The target was a bacterial MoaD/ThiS family protein.

Target sequence: MNVKIKLFQDYKQYHDTPEYELELPAGTTAGEIVRQLGIKGPELAYLILILKGKRVYEEYVLQDGDELVFAAPIGGG

Starting antibody Fv, with heavy (H:) and light (L:) chains each numbered sequentially: VH: EVKLVESGGGLVAPGGSLKLSCAASGFSISTSVMSWVRQTPEKRLEWVAYILGITGKKYYPDTVKGRFTISRDNAKNTLYLQMSSLKSEDTAIYYCIRDTYTSSYWGQGTTLTVSS VL: DVLMTQTPLSLPVSLGDQASISCRSSQTLLYSKGKNDLEWYLQKPGQSPKLLIYRASNRASGVPDRFSGSGSGTDFTLKISRVEAEDLGVYYCFQDYDFPLTFGGGTKLEIK

The predicted pose of the binder on its target:
Amino acid sequence: MNVKIKLFQDYKQYHDTPEYELELPAGTTAGEIVRQLGIKGPELAYLILILKGKRVYEEYVLQDGDELVFAAPIGGG
Amino acid sequence: EVKLVESGGGLVAPGGSLKLSCAASGFSISTSVMSWVRQTPEKRLEWVAYILGITGKKYYPDTVKGRFTISRDNAKNTLYLQMSSLKSEDTAIYYCIRDTYTSSYWGQGTTLTVSS
Amino acid sequence: DVLMTQTPLSLPVSLGDQASISCRSSQTLLYSKGKNDLEWYLQKPGQSPKLLIYRASNRASGVPDRFSGSGSGTDFTLKISRVEAEDLGVYYCFQDYDFPLTFGGGTKLEIK
Repeated sequence: MNVKIKLFQDYKQYHDTPEYELELPAGTTAGEIVRQLGIKGPELAYLILILKGKRVYEEYVLQDGDELVFAAPIGGG
Repeated sequence: EVKLVESGGGLVAPGGSLKLSCAASGFSISTSVMSWVRQTPEKRLEWVAYILGITGKKYYPDTVKGRFTISRDNAKNTLYLQMSSLKSEDTAIYYCIRDTYTSSYWGQGTTLTVSS
Repeated sequence: DVLMTQTPLSLPVSLGDQASISCRSSQTLLYSKGKNDLEWYLQKPGQSPKLLIYRASNRASGVPDRFSGSGSGTDFTLKISRVEAEDLGVYYCFQDYDFPLTFGGGTKLEIK
């Protein structure tokens, strides 16, 4: 299956391009992508995974054509 | 069936070099997080190398940085650990590992002995 | 570096006993609500380590329900409700929260 990855803010550091596609085995979760990018606990604390404008979590099983967005909360005062 | 078979261990003098291999089957190494962990004669487990599936970025603890190199050959589905400037402290069983979100698969290990 | 401290170093038991093993980390392993990057492994004699528990409390595939993991932050426990002969060996905790990745020193579960 094919999934599009979009990296925003500091998450751009984890790949050469901020948007790219991956061919993945069926049953791959969003958490597997987090691990394969090497994002560790200190930076995971702020990570928001977004799909179709709604937050998803690491357990979400990816589907063909999904667009998974990696972002942090905006603002901060 | 996920299978990992390490090879290439042996007896090496201090200051020497050795390359370990890990033949993988049942999954594609090119999209997997792979690592090497060693077990000392005192039974302590130590992480020594890590390679990311997507980017191929590599990480090492300070104890081996500059001396050990993890690499992979995607066409052969094989992971490697190139070791140089070996010390007696590097004597251990070396395990090849595939990590996933919910699982961790370990090979049987290959033994390196560094001795005069 | 995240230091992982296991107690006890040796745990003698009789078959059928409950066993409890502690692991403490020098830093929090909690990366999200209810999620800790802490794993438990069992190494049976003559074998490589095998994953028992991932993310502190989830049993890996094929692991009997007599094994349970608990704890959060810096303080974690592995429990075996009724020890069987196949449970004997060395138990290790492991953190995947931050580099360098580190293991506990091990707890040997053995017959009295």

All structures were computer models, and the effects on binding were predicted from them rather than measured.

The first mutant combined H:Y101I and L:Y97V. H:Y101, in CDR-H3, lay against target residues (unprefixed throughout) G31, E32, R35 and E58, hydrogen-bonding to E32 and E58. L:Y97, in CDR-L3, covered G41 and P42. Introducing the pair gave a predicted decline in binding. The isoleucine reached only G31 and E32, and the valine kept only a backbone bond to G41. The smaller side chains probably covered too little of the target.

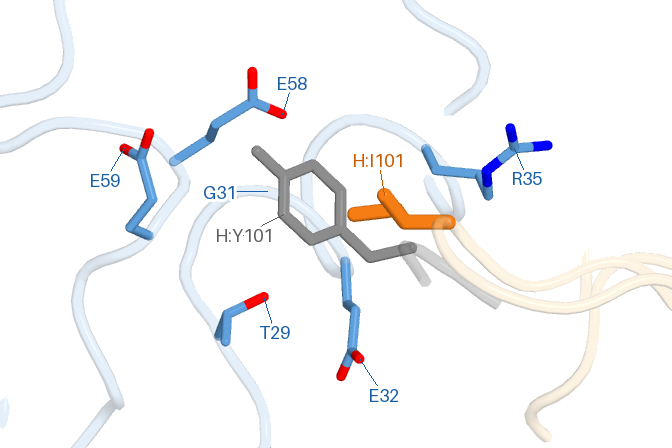
H:Y101I near target G31, E32, R35 and E58, with the old side chain gray, the new one orange and target residues blue. Only one of the repeated predictions is pictured each time, with dashes for its possible hydrogen bonds; a bond that most other predictions lack is treated as absent in the text.

L:D98N neutralized a CDR-L3 aspartate that rested against P42. In this mutant, modelled binding was about as strong as in the parent, the best design so far. Asparagine kept the contact, suggesting that the charge mattered little. The parent was retained.

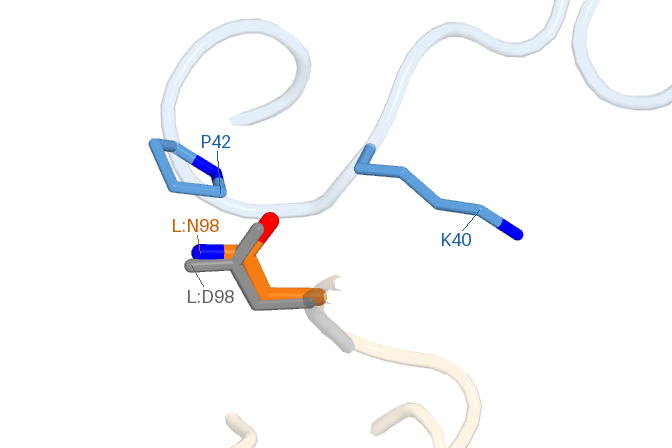
L:D98N beside target K40 and P42.

H:Y50F and H:L52Y altered CDR-H2, where the tyrosine hydrogen-bonded to K40 and the leucine touched G38. The edits appeared to leave predicted affinity lower. H:F50 had no consistent contact, H:Y52 still met G38, and H:I54 lost L37. The missing hydroxyl or the extra bulk at H:52 could have been responsible.

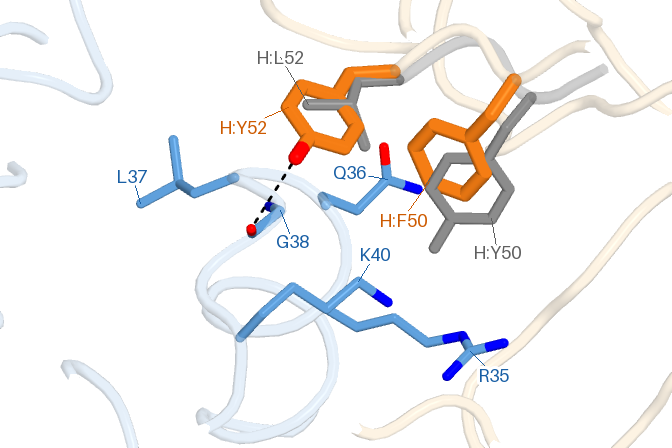
H:Y50F and H:L52Y with target R35 to G38 and K40.

H:Y50H and H:L52D placed more polar residues at the same K40 and G38 contacts. Computed affinity decreased sharply relative to the parent. The complex could not be modelled reliably, so no contacts explained the loss, although a carboxylate might be costly to bury against G38.

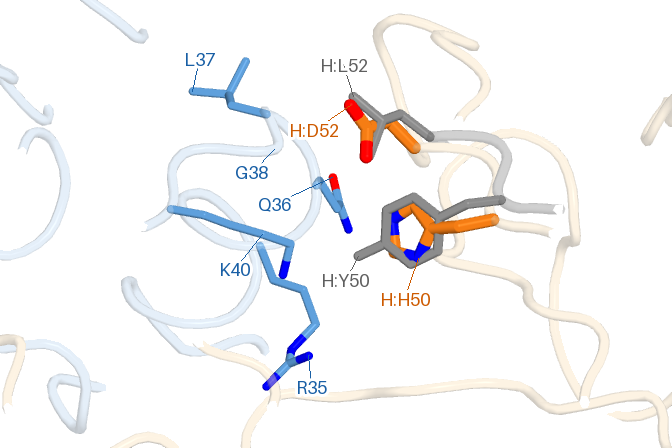
H:Y50H and H:L52D with target R35 to G38 and K40.

L:F99L replaced a CDR-L3 ring that leaned on K40. The mutant was predicted to bind about as tightly as the parent and was not adopted. Leucine only grazed K40, while H:Y50 exchanged its hydrogen bond to that lysine for packing. Neither the ring nor that bond seemed essential.

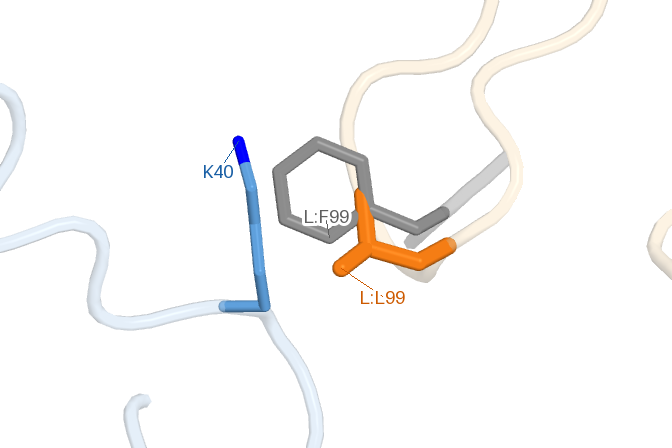
L:F99L beside target K40.

H:V33E put a charge in CDR-H1, where valine touched Q36 of a target helix. The edit was expected to weaken the complex. Glutamate formed a salt bridge with R35, but H:I54 lost L37 and L:Y31 lost G41. The ion pair may not have repaid the lost packing and the cost of stripping water from the charge.

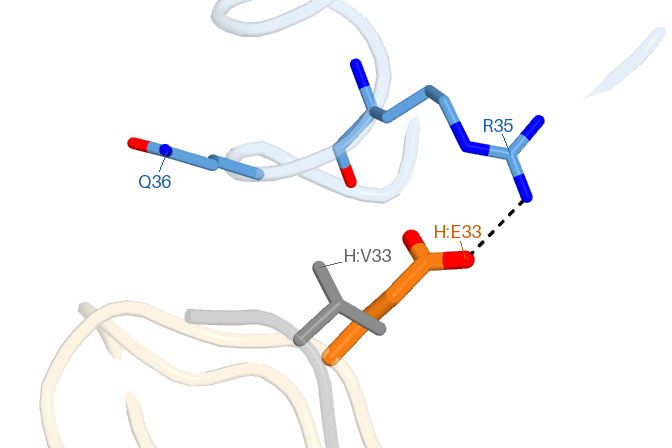
H:V33E near target R35 and Q36.

H:Y101W enlarged the ring over G31, E32, R35 and E58, while L:D96N neutralized an aspartate paired with R35 and K40. Introducing both gave a predicted improvement in binding, and this mutant became the parent. Tryptophan spanned G31, E32, E58 and E59, asparagine hydrogen-bonded to K40, and R35 paired instead with H:D99 and L:D37. The broader ring and the rearranged salt bridges were both plausible contributors.

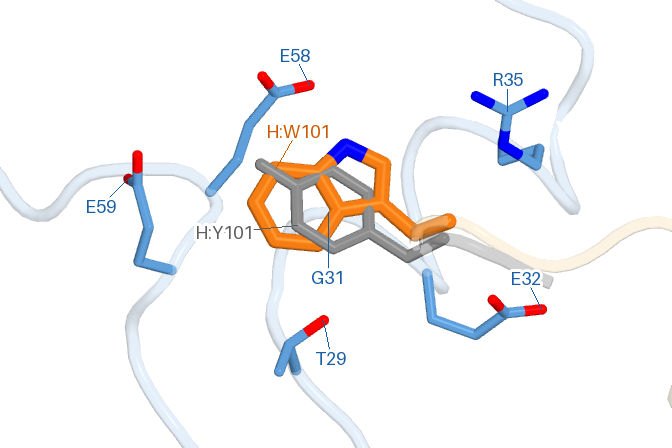
H:Y101W among target G31, E32, R35, E58 and E59.

H:T100S and L:Y31G came next. The CDR-H3 threonine bonded to R35 through its backbone, and the CDR-L1 tyrosine contacted G41, L44 and E58, hydrogen-bonding to the last. In this mutant, modelled binding was far weaker than in the parent. No dependable complex emerged. Removing the whole tyrosine side chain was the more drastic change, but its effect was not isolated.

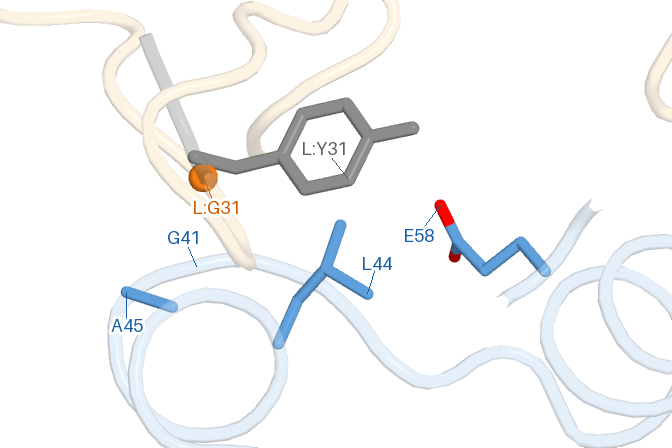
L:Y31G with target G41, L44, A45 and E58.

L:Y31F removed the hydroxyl that bonded to E58, and L:D98G removed the side chain against P42. The pair appeared to leave predicted affinity much lower. L:F31 kept L44 and gained a backbone bond to A45 but lost G41 and E58, while L:G98 only brushed K40. CDR-H3 also lost its backbone bonds to E32 and R35, suggesting that a missing anchor or a looser CDR-L3 had shifted the whole interface.

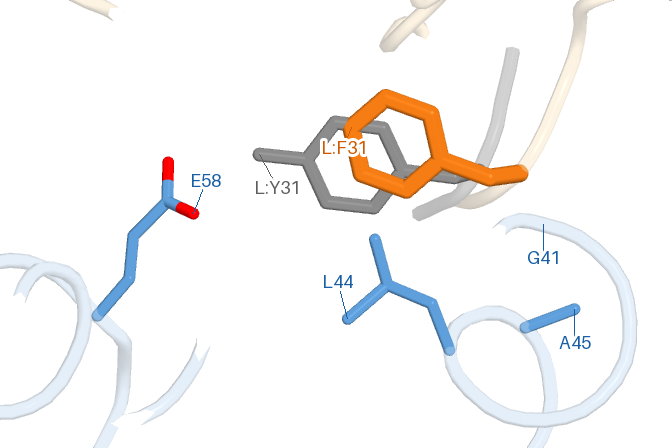
L:Y31F with target G41, L44, A45 and E58.

H:I29L changed a CDR-H1 residue with no lasting target contact. Computed affinity roughly matched that of the parent, which was kept. Leucine also stayed clear of the target, as might be expected for a conservative exchange outside the interface, although H:K57 lost its bond to the Q13 backbone.

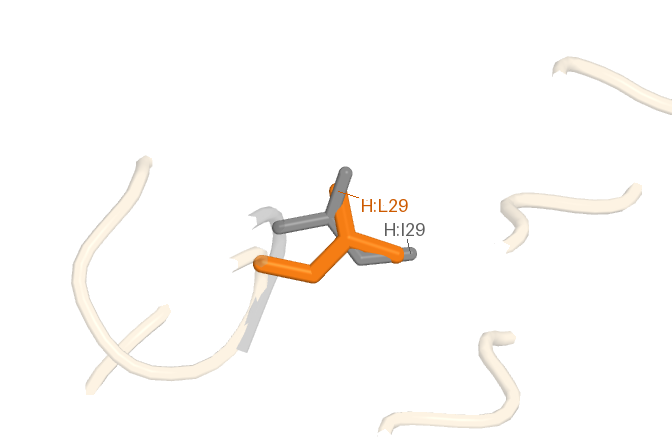
H:I29L, with no target residue close enough to be drawn.

H:L52G removed a side chain lying against L37 and G38, and L:D98N again altered the P42 contact. The mutant was predicted to bind more tightly and became the parent. Both new residues made only marginal contact, but H:G53 gained a backbone bond to Q36, H:T55 reached Y14, and L:Y31 reached A45. Because L:D98N had been neutral on an earlier parent, glycine was the likelier cause, perhaps letting CDR-H2 settle closer to the helix.

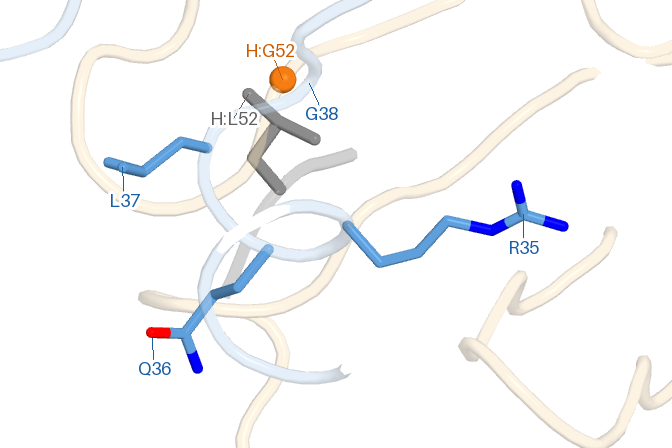
H:L52G beside target R35, Q36, L37 and G38.

H:I54L was paired with L:Y97S. The isoleucine now sat against H15 and Y20, while the tyrosine covered G41 and L44 and bonded to G41 through both backbone and side chain. The edits were expected to weaken the complex greatly. Leucine moved to L22 and Q36, serine kept only the backbone bond, and contacts with Y14 and A45 disappeared. Losing the ring may have unseated the interface.

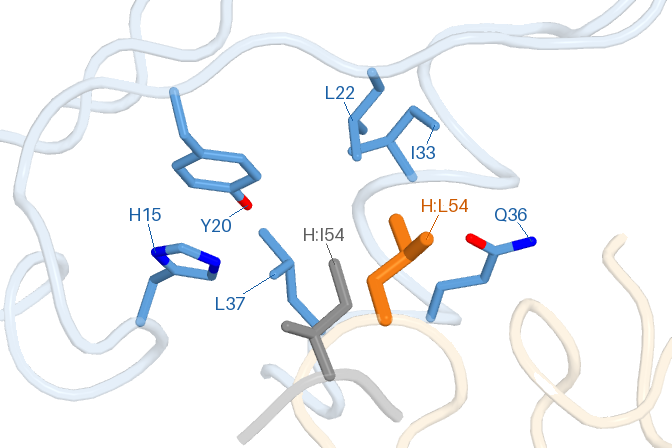
H:I54L among target H15, Y20, L22, Q36 and L37.

H:T31S and H:T100Q changed threonines whose backbones bonded to Q36 and R35, respectively. Introducing them gave a steep predicted decline in binding. Serine kept its bond, but glutamine barely reached E32 and R35, and neighboring H:W101 lost its backbone bond to E32. The longer side chain may have displaced CDR-H3, although neither edit was tested alone.

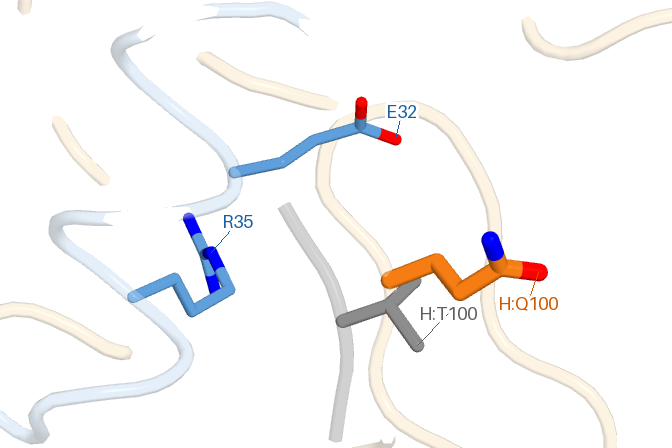
H:T100Q near target E32 and R35.

H:I54L was then made alone, at the contact with H15 and Y20. In this mutant, modelled binding was stronger than in the parent, and the edit was carried forward. Leucine kept both contacts and H:K57 gained Y14, although H:T100 lost its bond to R35. Leucine's different branching may have fitted the aromatic patch better. The result also implicated L:Y97S in the earlier loss on the same parent.

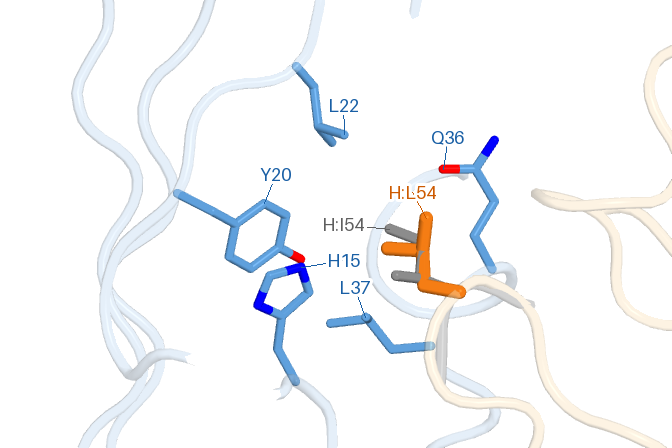
H:I54L with target H15, Y20, L22, Q36 and L37.

H:K57W replaced a CDR-H2 lysine that hydrogen-bonded to Q13 and lay along Y14. The edit appeared to leave predicted affinity far lower. Tryptophan touched Q13 but lost both the bond and Y14. A rigid, bulky ring probably could not follow the path of the flexible lysine.

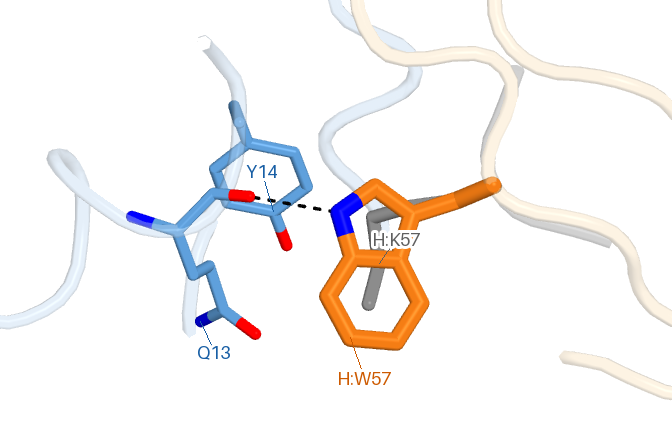
H:K57W beside target Q13 and Y14.

H:K57R changed the same contact with Q13 and Y14, alongside L:F99P at the ring against K40. Computed affinity increased, and the mutant became the parent. Arginine bonded to Q13 and lay against both residues, while proline kept K40. H:Y50 and H:T55 gained bonds to the backbones of G38 and D16, and H:T100 regained R35. Arginine's flat, hydrogen-bonding tip or a stiffer CDR-L3 could have helped.

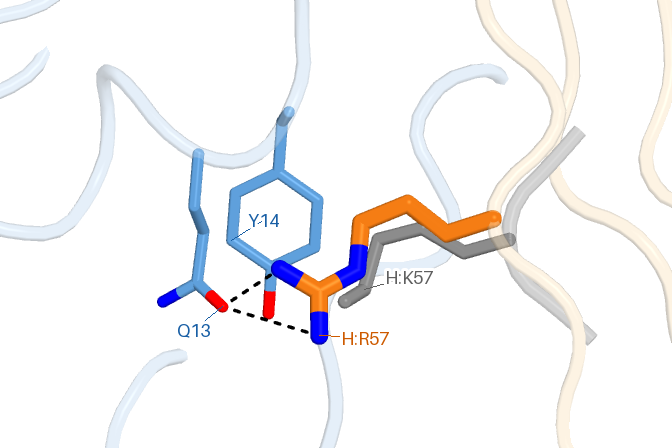
H:K57R beside target Q13 and Y14.

L:Y31M and L:Y97F changed two tyrosines. The first contacted L44 and A45 and hydrogen-bonded to E58, and the second covered G41 and L44, its hydroxyl bonding to the G41 backbone. The mutant was predicted to bind much less tightly than the parent. Methionine kept only L44, and phenylalanine kept its packing and added A45 but lost the side-chain bond. New CDR-L1 interactions with E58 and E59 apparently did not make up for the missing tyrosine contacts.

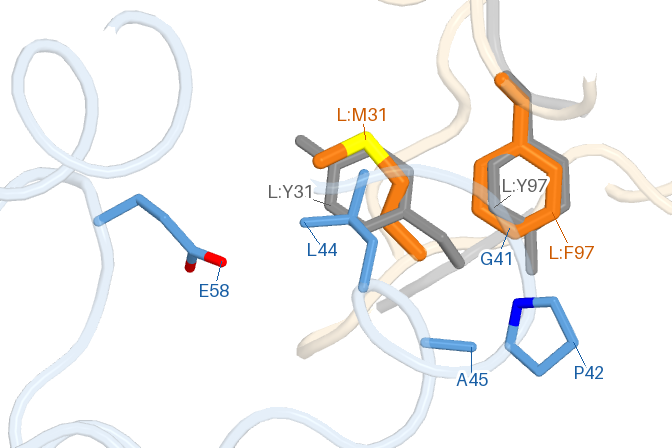
L:Y31M and L:Y97F with target G41, P42, L44, A45 and E58.

H:W101V shrank the ring over G31, E32, R35 and E58, while L:Y31D put an acid at the contact with L44, A45 and E58. The edits were expected to weaken the complex severely. No trustworthy model was obtained. Loss of both rings, and possibly repulsion between aspartate and E58, offered a likely explanation.

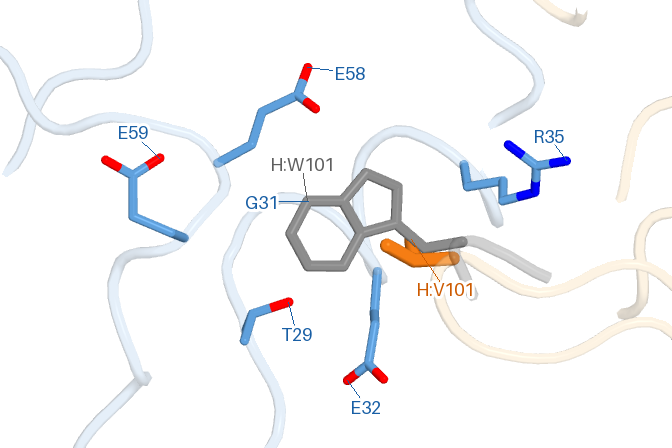
H:W101V among target G31, E32, R35, E58 and E59.

The best design carried H:L52G, H:I54L, H:K57R, H:Y101W, L:D96N, L:D98N and L:F99P. It had a confidently modelled interface and was predicted to bind far better than the starting Fv.

Final sequence: VH: EVKLVESGGGLVAPGGSLKLSCAASGFSISTSVMSWVRQTPEKRLEWVAYIGGLTGRKYYPDTVKGRFTISRDNAKNTLYLQMSSLKSEDTAIYYCIRDTWTSSYWGQGTTLTVSS VL: DVLMTQTPLSLPVSLGDQASISCRSSQTLLYSKGKNDLEWYLQKPGQSPKLLIYRASNRASGVPDRFSGSGSGTDFTLKISRVEAEDLGVYYCFQNYNPPLTFGGGTKLEIK

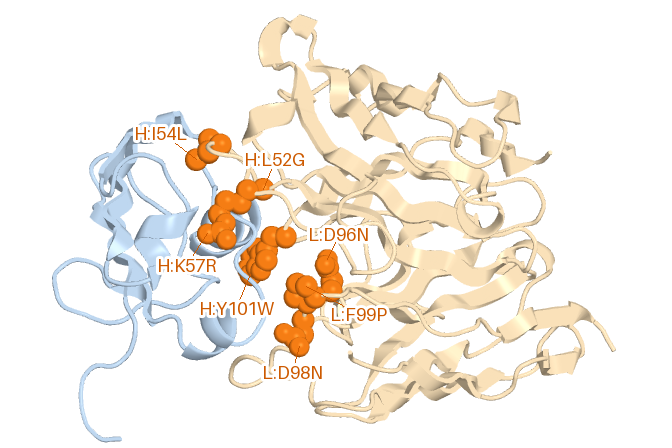
The final complex, with the target pale blue, the binder pale orange and side chains that differ from the start shown as orange spheres.

Overall, the predictions favored large aromatic residues at three positions: tryptophan at H:101 over G31, E32, R35 and E58, tyrosine at L:31 reaching L44, A45 and E58, and tyrosine at L:97 on G41 and L44. In CDR-H2, they favored glycine at H:52 near Q36, leucine at H:54 against H15 and Y20, and a long, basic hydrogen-bond donor at H:57 for Q13 and Y14. Target R35 was met by acids at H:D99, L:D37 and L:E39, whereas neutral L:N96 and L:P99 sufficed at K40. H:29, L:98 and L:99 tolerated some substitution.

The predictions disfavored glutamate at H:33, despite its salt bridge, and tryptophan at H:57. Mutants that shrank the H:101 ring, replaced tyrosine at L:31, L:97 or H:50, or altered H:T100 all fared worse, although each carried a second edit, leaving the individual effects less certain.